# Fitting a nanobody to the protease inhibitor Inh

How does one binder hold both an exposed stretch of backbone and a patch of oily side chains? Backbone needs hydrogen-bond partners at the right distance and angle, while nonpolar groups need a close-fitting cover. This site on Inh, a protease inhibitor from Pseudomonas, poses both problems, with polar and charged residues mixed in.

The target sequence: MANSLLLLSPAQLAGNWTFYPQDDVDQACTVRLIAENRAFSPEVKCLQAWLGEVPKSWSPTPDGLFLMGNDGTDIVHMNRIEPGHYEVQLGAQRILVMVRANN

The starting nanobody: QVQLVESGGGLVQAGGSLRLSCAASGFTFPIIQMHWYRQAPGKEREWVAAILVEGGHTHYADSVKGRFTISRDNAKNTVYLQMNSLKPEDTAVYYCNVVTELPDGDLIAYWGQGTQVTVSA

Here is the predicted structure of the unmutated complex.
Amino acid sequence: MANSLLLLSPAQLAGNWTFYPQDDVDQACTVRLIAENRAFSPEVKCLQAWLGEVPKSWSPTPDGLFLMGNDGTDIVHMNRIEPGHYEVQLGAQRILVMVRANN
Amino acid sequence: QVQLVESGGGLVQAGGSLRLSCAASGFTFPIIQMHWYRQAPGKEREWVAAILVEGGHTHYADSVKGRFTISRDNAKNTVYLQMNSLKPEDTAVYYCNVVTELPDGDLIAYWGQGTQVTVSA
């Protein structure tokens, strides 16, 4: 018998999030996640510097969030560290942080 | 009734291969993601691989890239994990996970019971 878990809804994850490399918080970029169509505000273009491409959509997962390119191609899986705080390791040396924007 | 049945685990020597299967049945709403996770003794559960149902795109944790391959059989709602070049650090219980999308956009994940993989030196 399978156990089930309701994931955080698109509405619960929507809103403003600040992305920054863990080693350079001054490069922070605030992006709005849009619940309708699981899309992004145009500020998402800032992520190209770290991801190598611009995400087009996102999707909740059991322990995090996919950021996805065209046609659902995966770019990264952001891992939930705690509510409002996600991280992913980019290669061997860099961690990208994603935190809820409180202001 | 939703069921996820994993199989294919076992004991294998380092450098060997195993193929895990997970048969999914009893779903009312569309499956959109299928995952494999693993949990080693004393550690937190770790994401391993995913396949997106739309488009069939696959994704892997860095620790398994090049060694593991996720795939699915569309006709049977079955997901596979081909594990090659196994290492002792791959020893864990491997869990199948399936995500469905409800009509209101909410997502529900379902977990299997797990299958043990043990890799001896």

Numbering runs sequentially along each chain, with no antibody numbering scheme. Every structure and outcome here is computed rather than measured.

At the start, the nanobody's CDR3 loop pairs with the target's N-terminal strand, while its CDR1, CDR2 and framework cover the region around target P62 and F66. Each design makes one change to the parent, meaning the best design so far.

## What does A109G do in CDR3?

Removing this methyl group is predicted to boost binding. Binder A109 makes a backbone hydrogen bond with target L5 and rests against target P62. Glycine keeps the bond and gives up the packing, while binder V2 gains a backbone bond with target A2. Having no side chain may let the strands settle together more comfortably. G109 is carried forward.

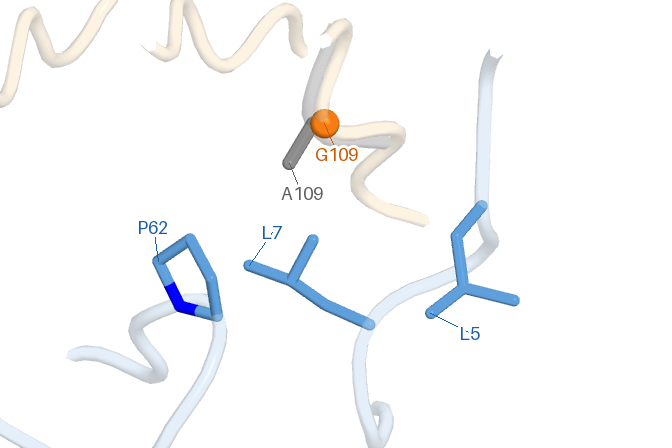
A109G near target L5, L7 and P62, with the old side chain in gray, the new one in orange and target residues in blue. Only one of the repeated predictions is pictured each time, with dashes for its possible hydrogen bonds; some don't hold up in repeat predictions, and the text doesn't count them.

## How does I108L fare next door?

This design scores above its parent. Isoleucine touches only target L6, whereas leucine lies along S4, L5 and L6. The two are isomers, but leucine branches farther from the backbone, which seems to suit the contour of the target strand. L108 joins G109 in the parent.

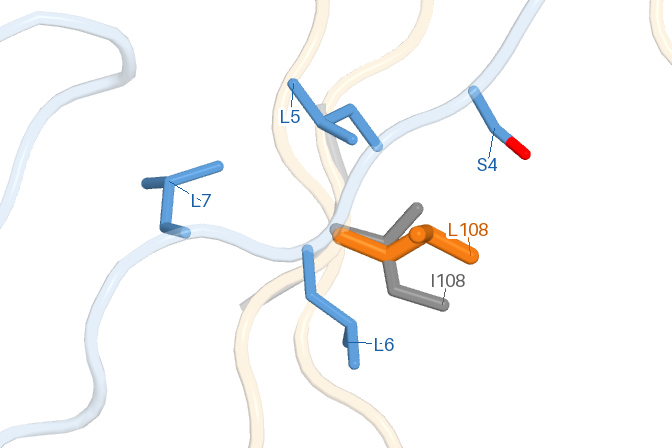
I108L beside target S4, L5, L6 and L7.

## What follows from V99I, earlier in CDR3?

The change is predicted to diminish binding sharply. Both residues contact target L7 and P62, but the surroundings shift. Binder Q33 loses its hydrogen bond to the target P60 backbone, binder H35 leaves P62, and binder H59 leaves M68. New contacts, binder Q33 with target F66 and a salt bridge from binder E101 to target R38, do not compensate. The extra carbon may crowd an already filled space, so V99 stays.

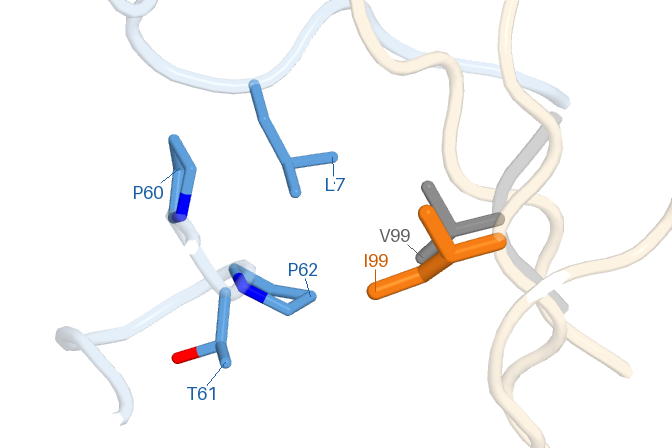
V99I among target L7, P60, T61 and P62.

## What happens with N97Y at the base of CDR3?

Tyrosine scores far below the parent. Binder N97 sits against target P62, but with Y97 the model finds no reliable arrangement of the complex. A large ring may not fit here, though there are no trustworthy contacts to confirm that. Asparagine remains.

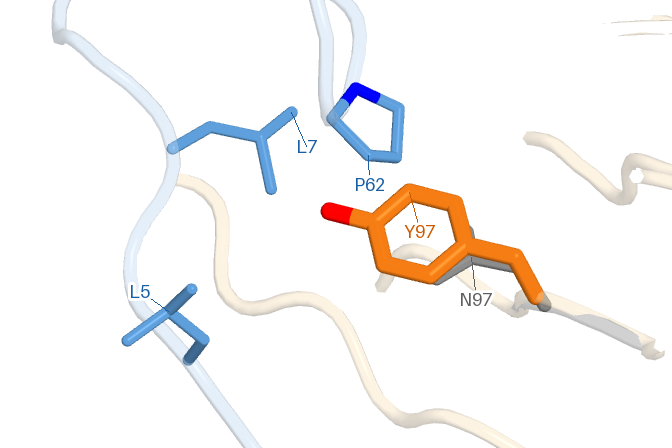
N97Y laid onto the parent's pose, near target L5, L7 and P62.

## How does G109L compare with glycine?

Leucine is computed to be highly unfavorable. The parent's glycine bonds to the backbone of target L5, while this design has no dependable binding pose. Since even alanine reaches target P62, a bulkier group could plausibly force the strands apart. The parent keeps G109.

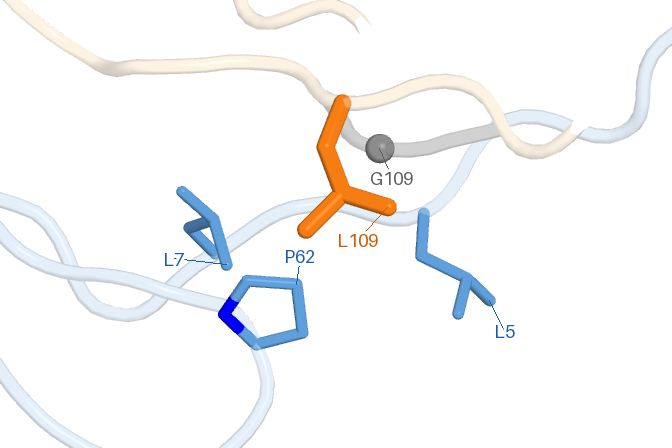
G109L with target L5, L7 and P62.

## What comes of L102Y, midway along CDR3?

This change is predicted to destabilize the complex greatly. Binder L102 only grazes target L6, and tyrosine makes no lasting target contact. Farther away, binder H59 loses its packing with target M68 and its bond to the G72 backbone. The local contacts do not explain so large a drop, and an effect on loop shape is only a guess. L102 stays.

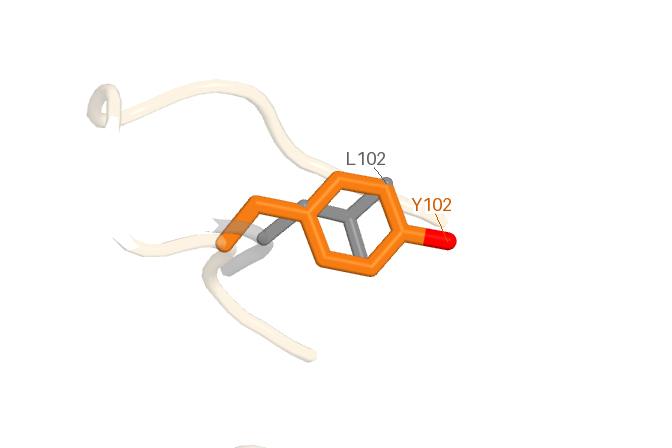
L102Y with the parent laid onto the variant's pose and no target residue close enough to draw.

## What does L107P do to the CDR3 strand?

Proline is predicted to diminish binding severely. Binder L107 shares a backbone hydrogen bond with target L7 and covers L7 and P60. Proline keeps the bond but touches L7, L8 and S9, leaving P60. Binder H57 also parts from target T73, and binder H59 loses its bond to G72. The short, rigid ring probably cannot span the same nonpolar surface, and leucine is retained.

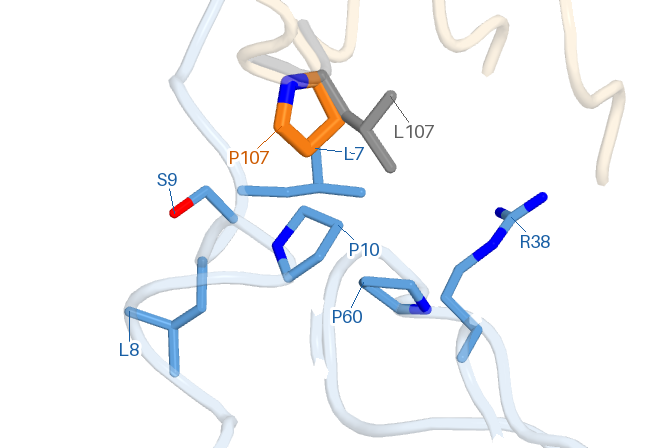
L107P near target L7, L8, S9, P10 and P60.

## What does L107W do at the same position?

Tryptophan is predicted to stabilize the complex. It preserves the backbone bond to target L7 and the packing on L7 and P60, and adds P10, in a target helix. Proline rings stack well against aromatic faces, so the broad indole likely covers this patch better than leucine, while P107 covers too little of it. W107 enters the parent.

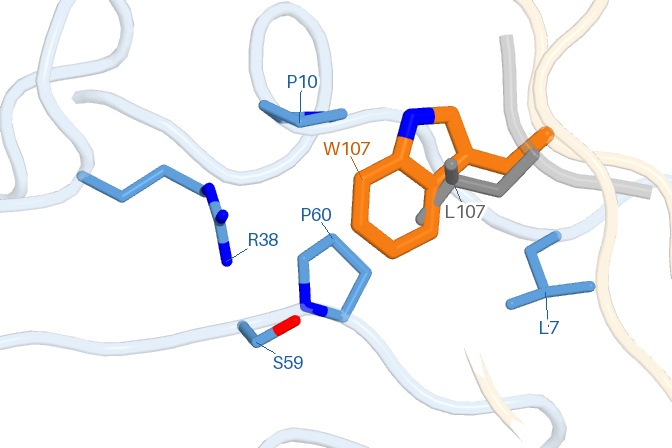
L107W among target L7, P10, R38, S59 and P60.

## How does Y110H play out at the end of CDR3?

Predicted binding is essentially unchanged. Binder Y110 lies against target A2 and S4, whereas histidine hydrogen-bonds to S4, and binder Q1 loses touch with target M1. The polar bond appears to roughly offset the lost packing. With no clear gain, Y110 stays.

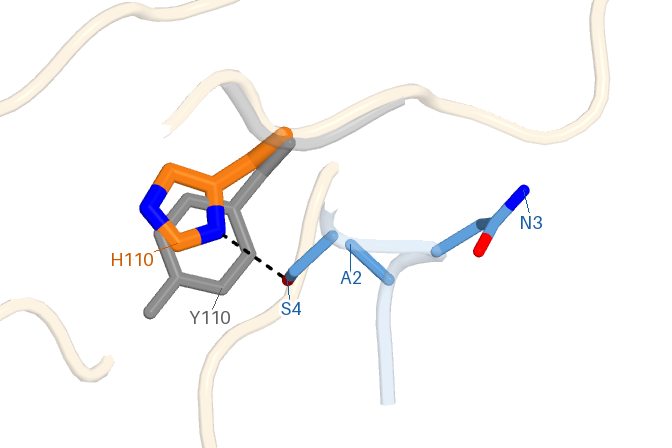
Y110H beside target A2, N3 and S4.

## What is the effect of I32V in CDR1?

The design scores far below its parent. Neither residue at binder position 32 holds a consistent target contact. Elsewhere, binder L52 gains target M68, while binder Q1 and N97 lose target M1 and P62, respectively. These shifts offer no clear explanation, although isoleucine may support the nanobody's own loop structure. I32 is kept.

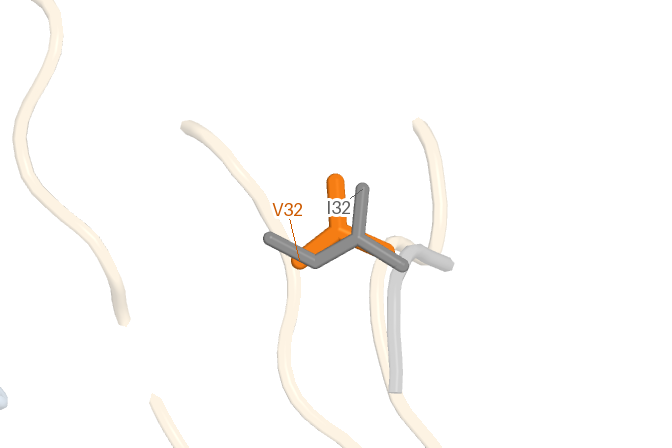
I32V, with no target residue near enough to draw.

## Where does G109P lead?

Proline here is computed to be strongly unfavorable. Glycine's backbone bond with target L5 disappears, P109 finds no stable contact, and the nanobody binds in a different modelled pose. Proline lacks an amide hydrogen and restricts backbone angles, either of which could disrupt the strand pairing. G109 remains.

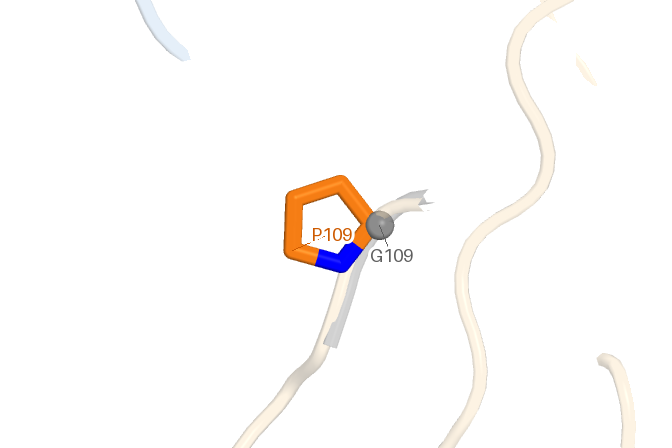
G109P with the parent laid onto the variant's pose and no target residue within drawing range.

## What does H59Y do in CDR2?

Tyrosine is predicted to diminish binding. Like histidine, it contacts target F66, M68 and D74 and hydrogen-bonds to the G72 backbone, but binder framework residue W111 loses its contact with target P62. The larger ring may nudge the whole nanobody, though the unchanged local contacts leave the cause uncertain. H59 stays.

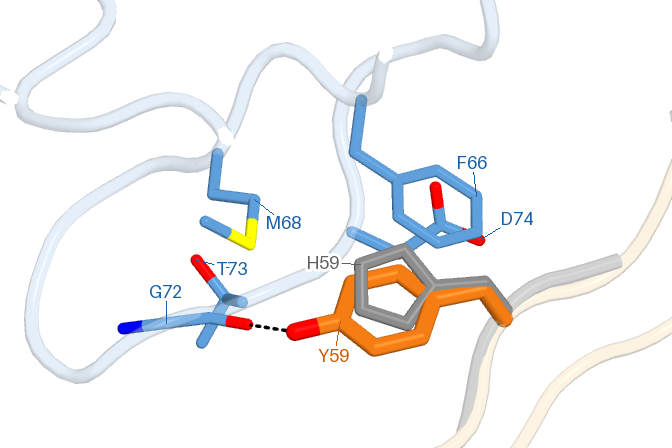
H59Y against target F66, M68, G72, T73 and D74.

## And what about H59R?

Arginine scores far below the parent. It keeps the packing on target F66, M68 and D74 and forms a salt bridge with D74, but gives up the bond to the G72 backbone. An exposed charge pair competes with water and may be worth little. Together with tyrosine, this suggests that histidine's compact shape matters as well as its hydrogen bond. The parent is unchanged.

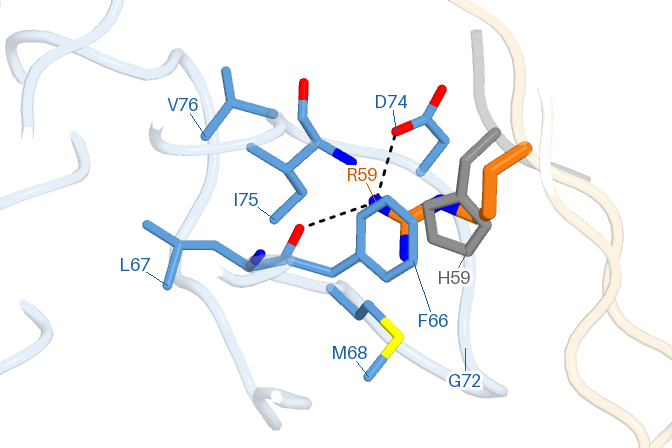
H59R near target F66, M68, G72 and D74.

## How does Q33S turn out in CDR1?

Serine is predicted to destabilize the complex substantially. Binder Q33 hydrogen-bonds to target S59 and the P60 backbone, and serine keeps neither bond. Binder H35 and N97 also lose target P62, and binder L52 loses F66. Serine is polar but apparently too short to reach these partners, so glutamine remains.

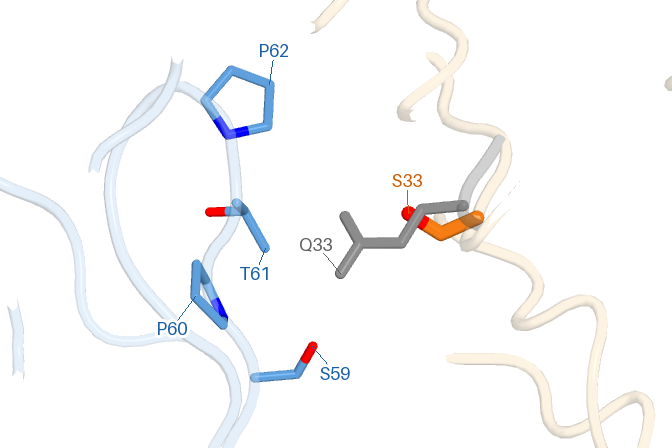
Q33S facing target S59, P60, T61 and P62.

## What does H57Y bring to CDR2?

The change is computed to be unfavorable. Both rings hydrogen-bond to the target D71 backbone and rest on G72, and tyrosine adds packing against D71. The contacts do not account for the decline, a reminder that touching more need not mean fitting better. H57 is retained.

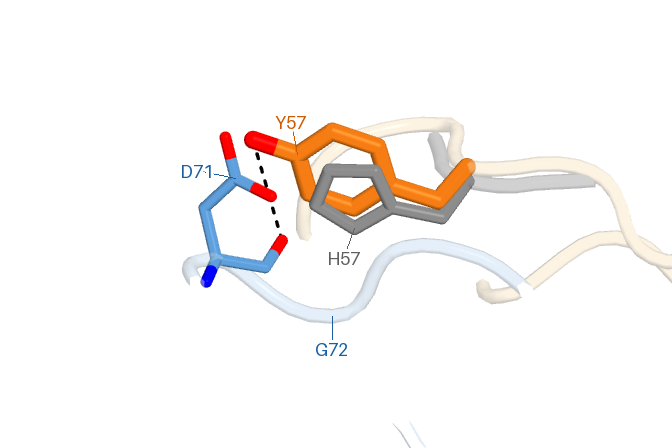
H57Y beside target D71 and G72.

## What does G109A do in the current parent?

Restoring alanine scores below the parent. It keeps the backbone bond to target L5 and regains P62, and binder W107 picks up target S9. However, binder N97 and W111 both lose P62. The methyl group may hold those neighbors away, consistent with glycine outscoring every alternative tried here. G109 stays.

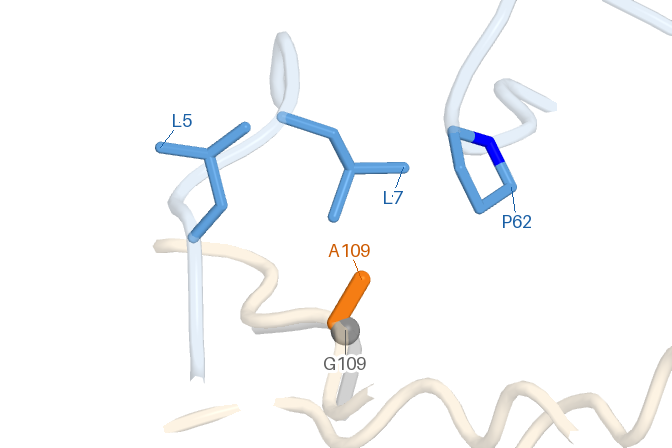
G109A near target L5, L7 and P62.

## The final design: L107W, I108L and A109G

The best design combines three adjacent CDR3 changes. It scores far above the starting nanobody, and its interface is predicted with confidence.

The final sequence: QVQLVESGGGLVQAGGSLRLSCAASGFTFPIIQMHWYRQAPGKEREWVAAILVEGGHTHYADSVKGRFTISRDNAKNTVYLQMNSLKPEDTAVYYCNVVTELPDGDWLGYWGQGTQVTVSA

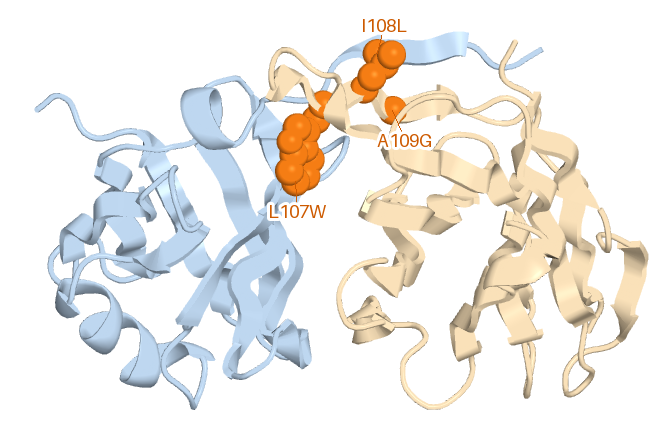
The whole final complex, with the target in pale blue, the binder in pale orange and the side chains that differ from the start as orange spheres.

## What this target wants

The predictions favor a binder that pairs its backbone with the target's N-terminal strand, here through binder V2, W107, G109 and W111. Along that strand they favor a broad aromatic at binder 107 to cover target L7, P10 and P60, leucine at 108 to follow S4 through L6, and glycine at 109. Binder 110 accepts tyrosine or histidine.

Around target P62, they favor keeping the modest side chains of binder N97 and V99, with Q33 reaching target S59 and P60. Compact histidines at binder 57 and 59 suit the target's D71 to D74 region. Binder H35, Y37, W47, A50 and L52 complete the cover over target P62 and F66, and binder K65 pairs with target D74, though none of these was varied.

The predictions disfavor added bulk at binder 97, 99 and 109, proline at 107 or 109, a short side chain at 33, and larger replacements for histidines 57 and 59. They also favor keeping binder I32 and L102, although both make little or no contact with the target.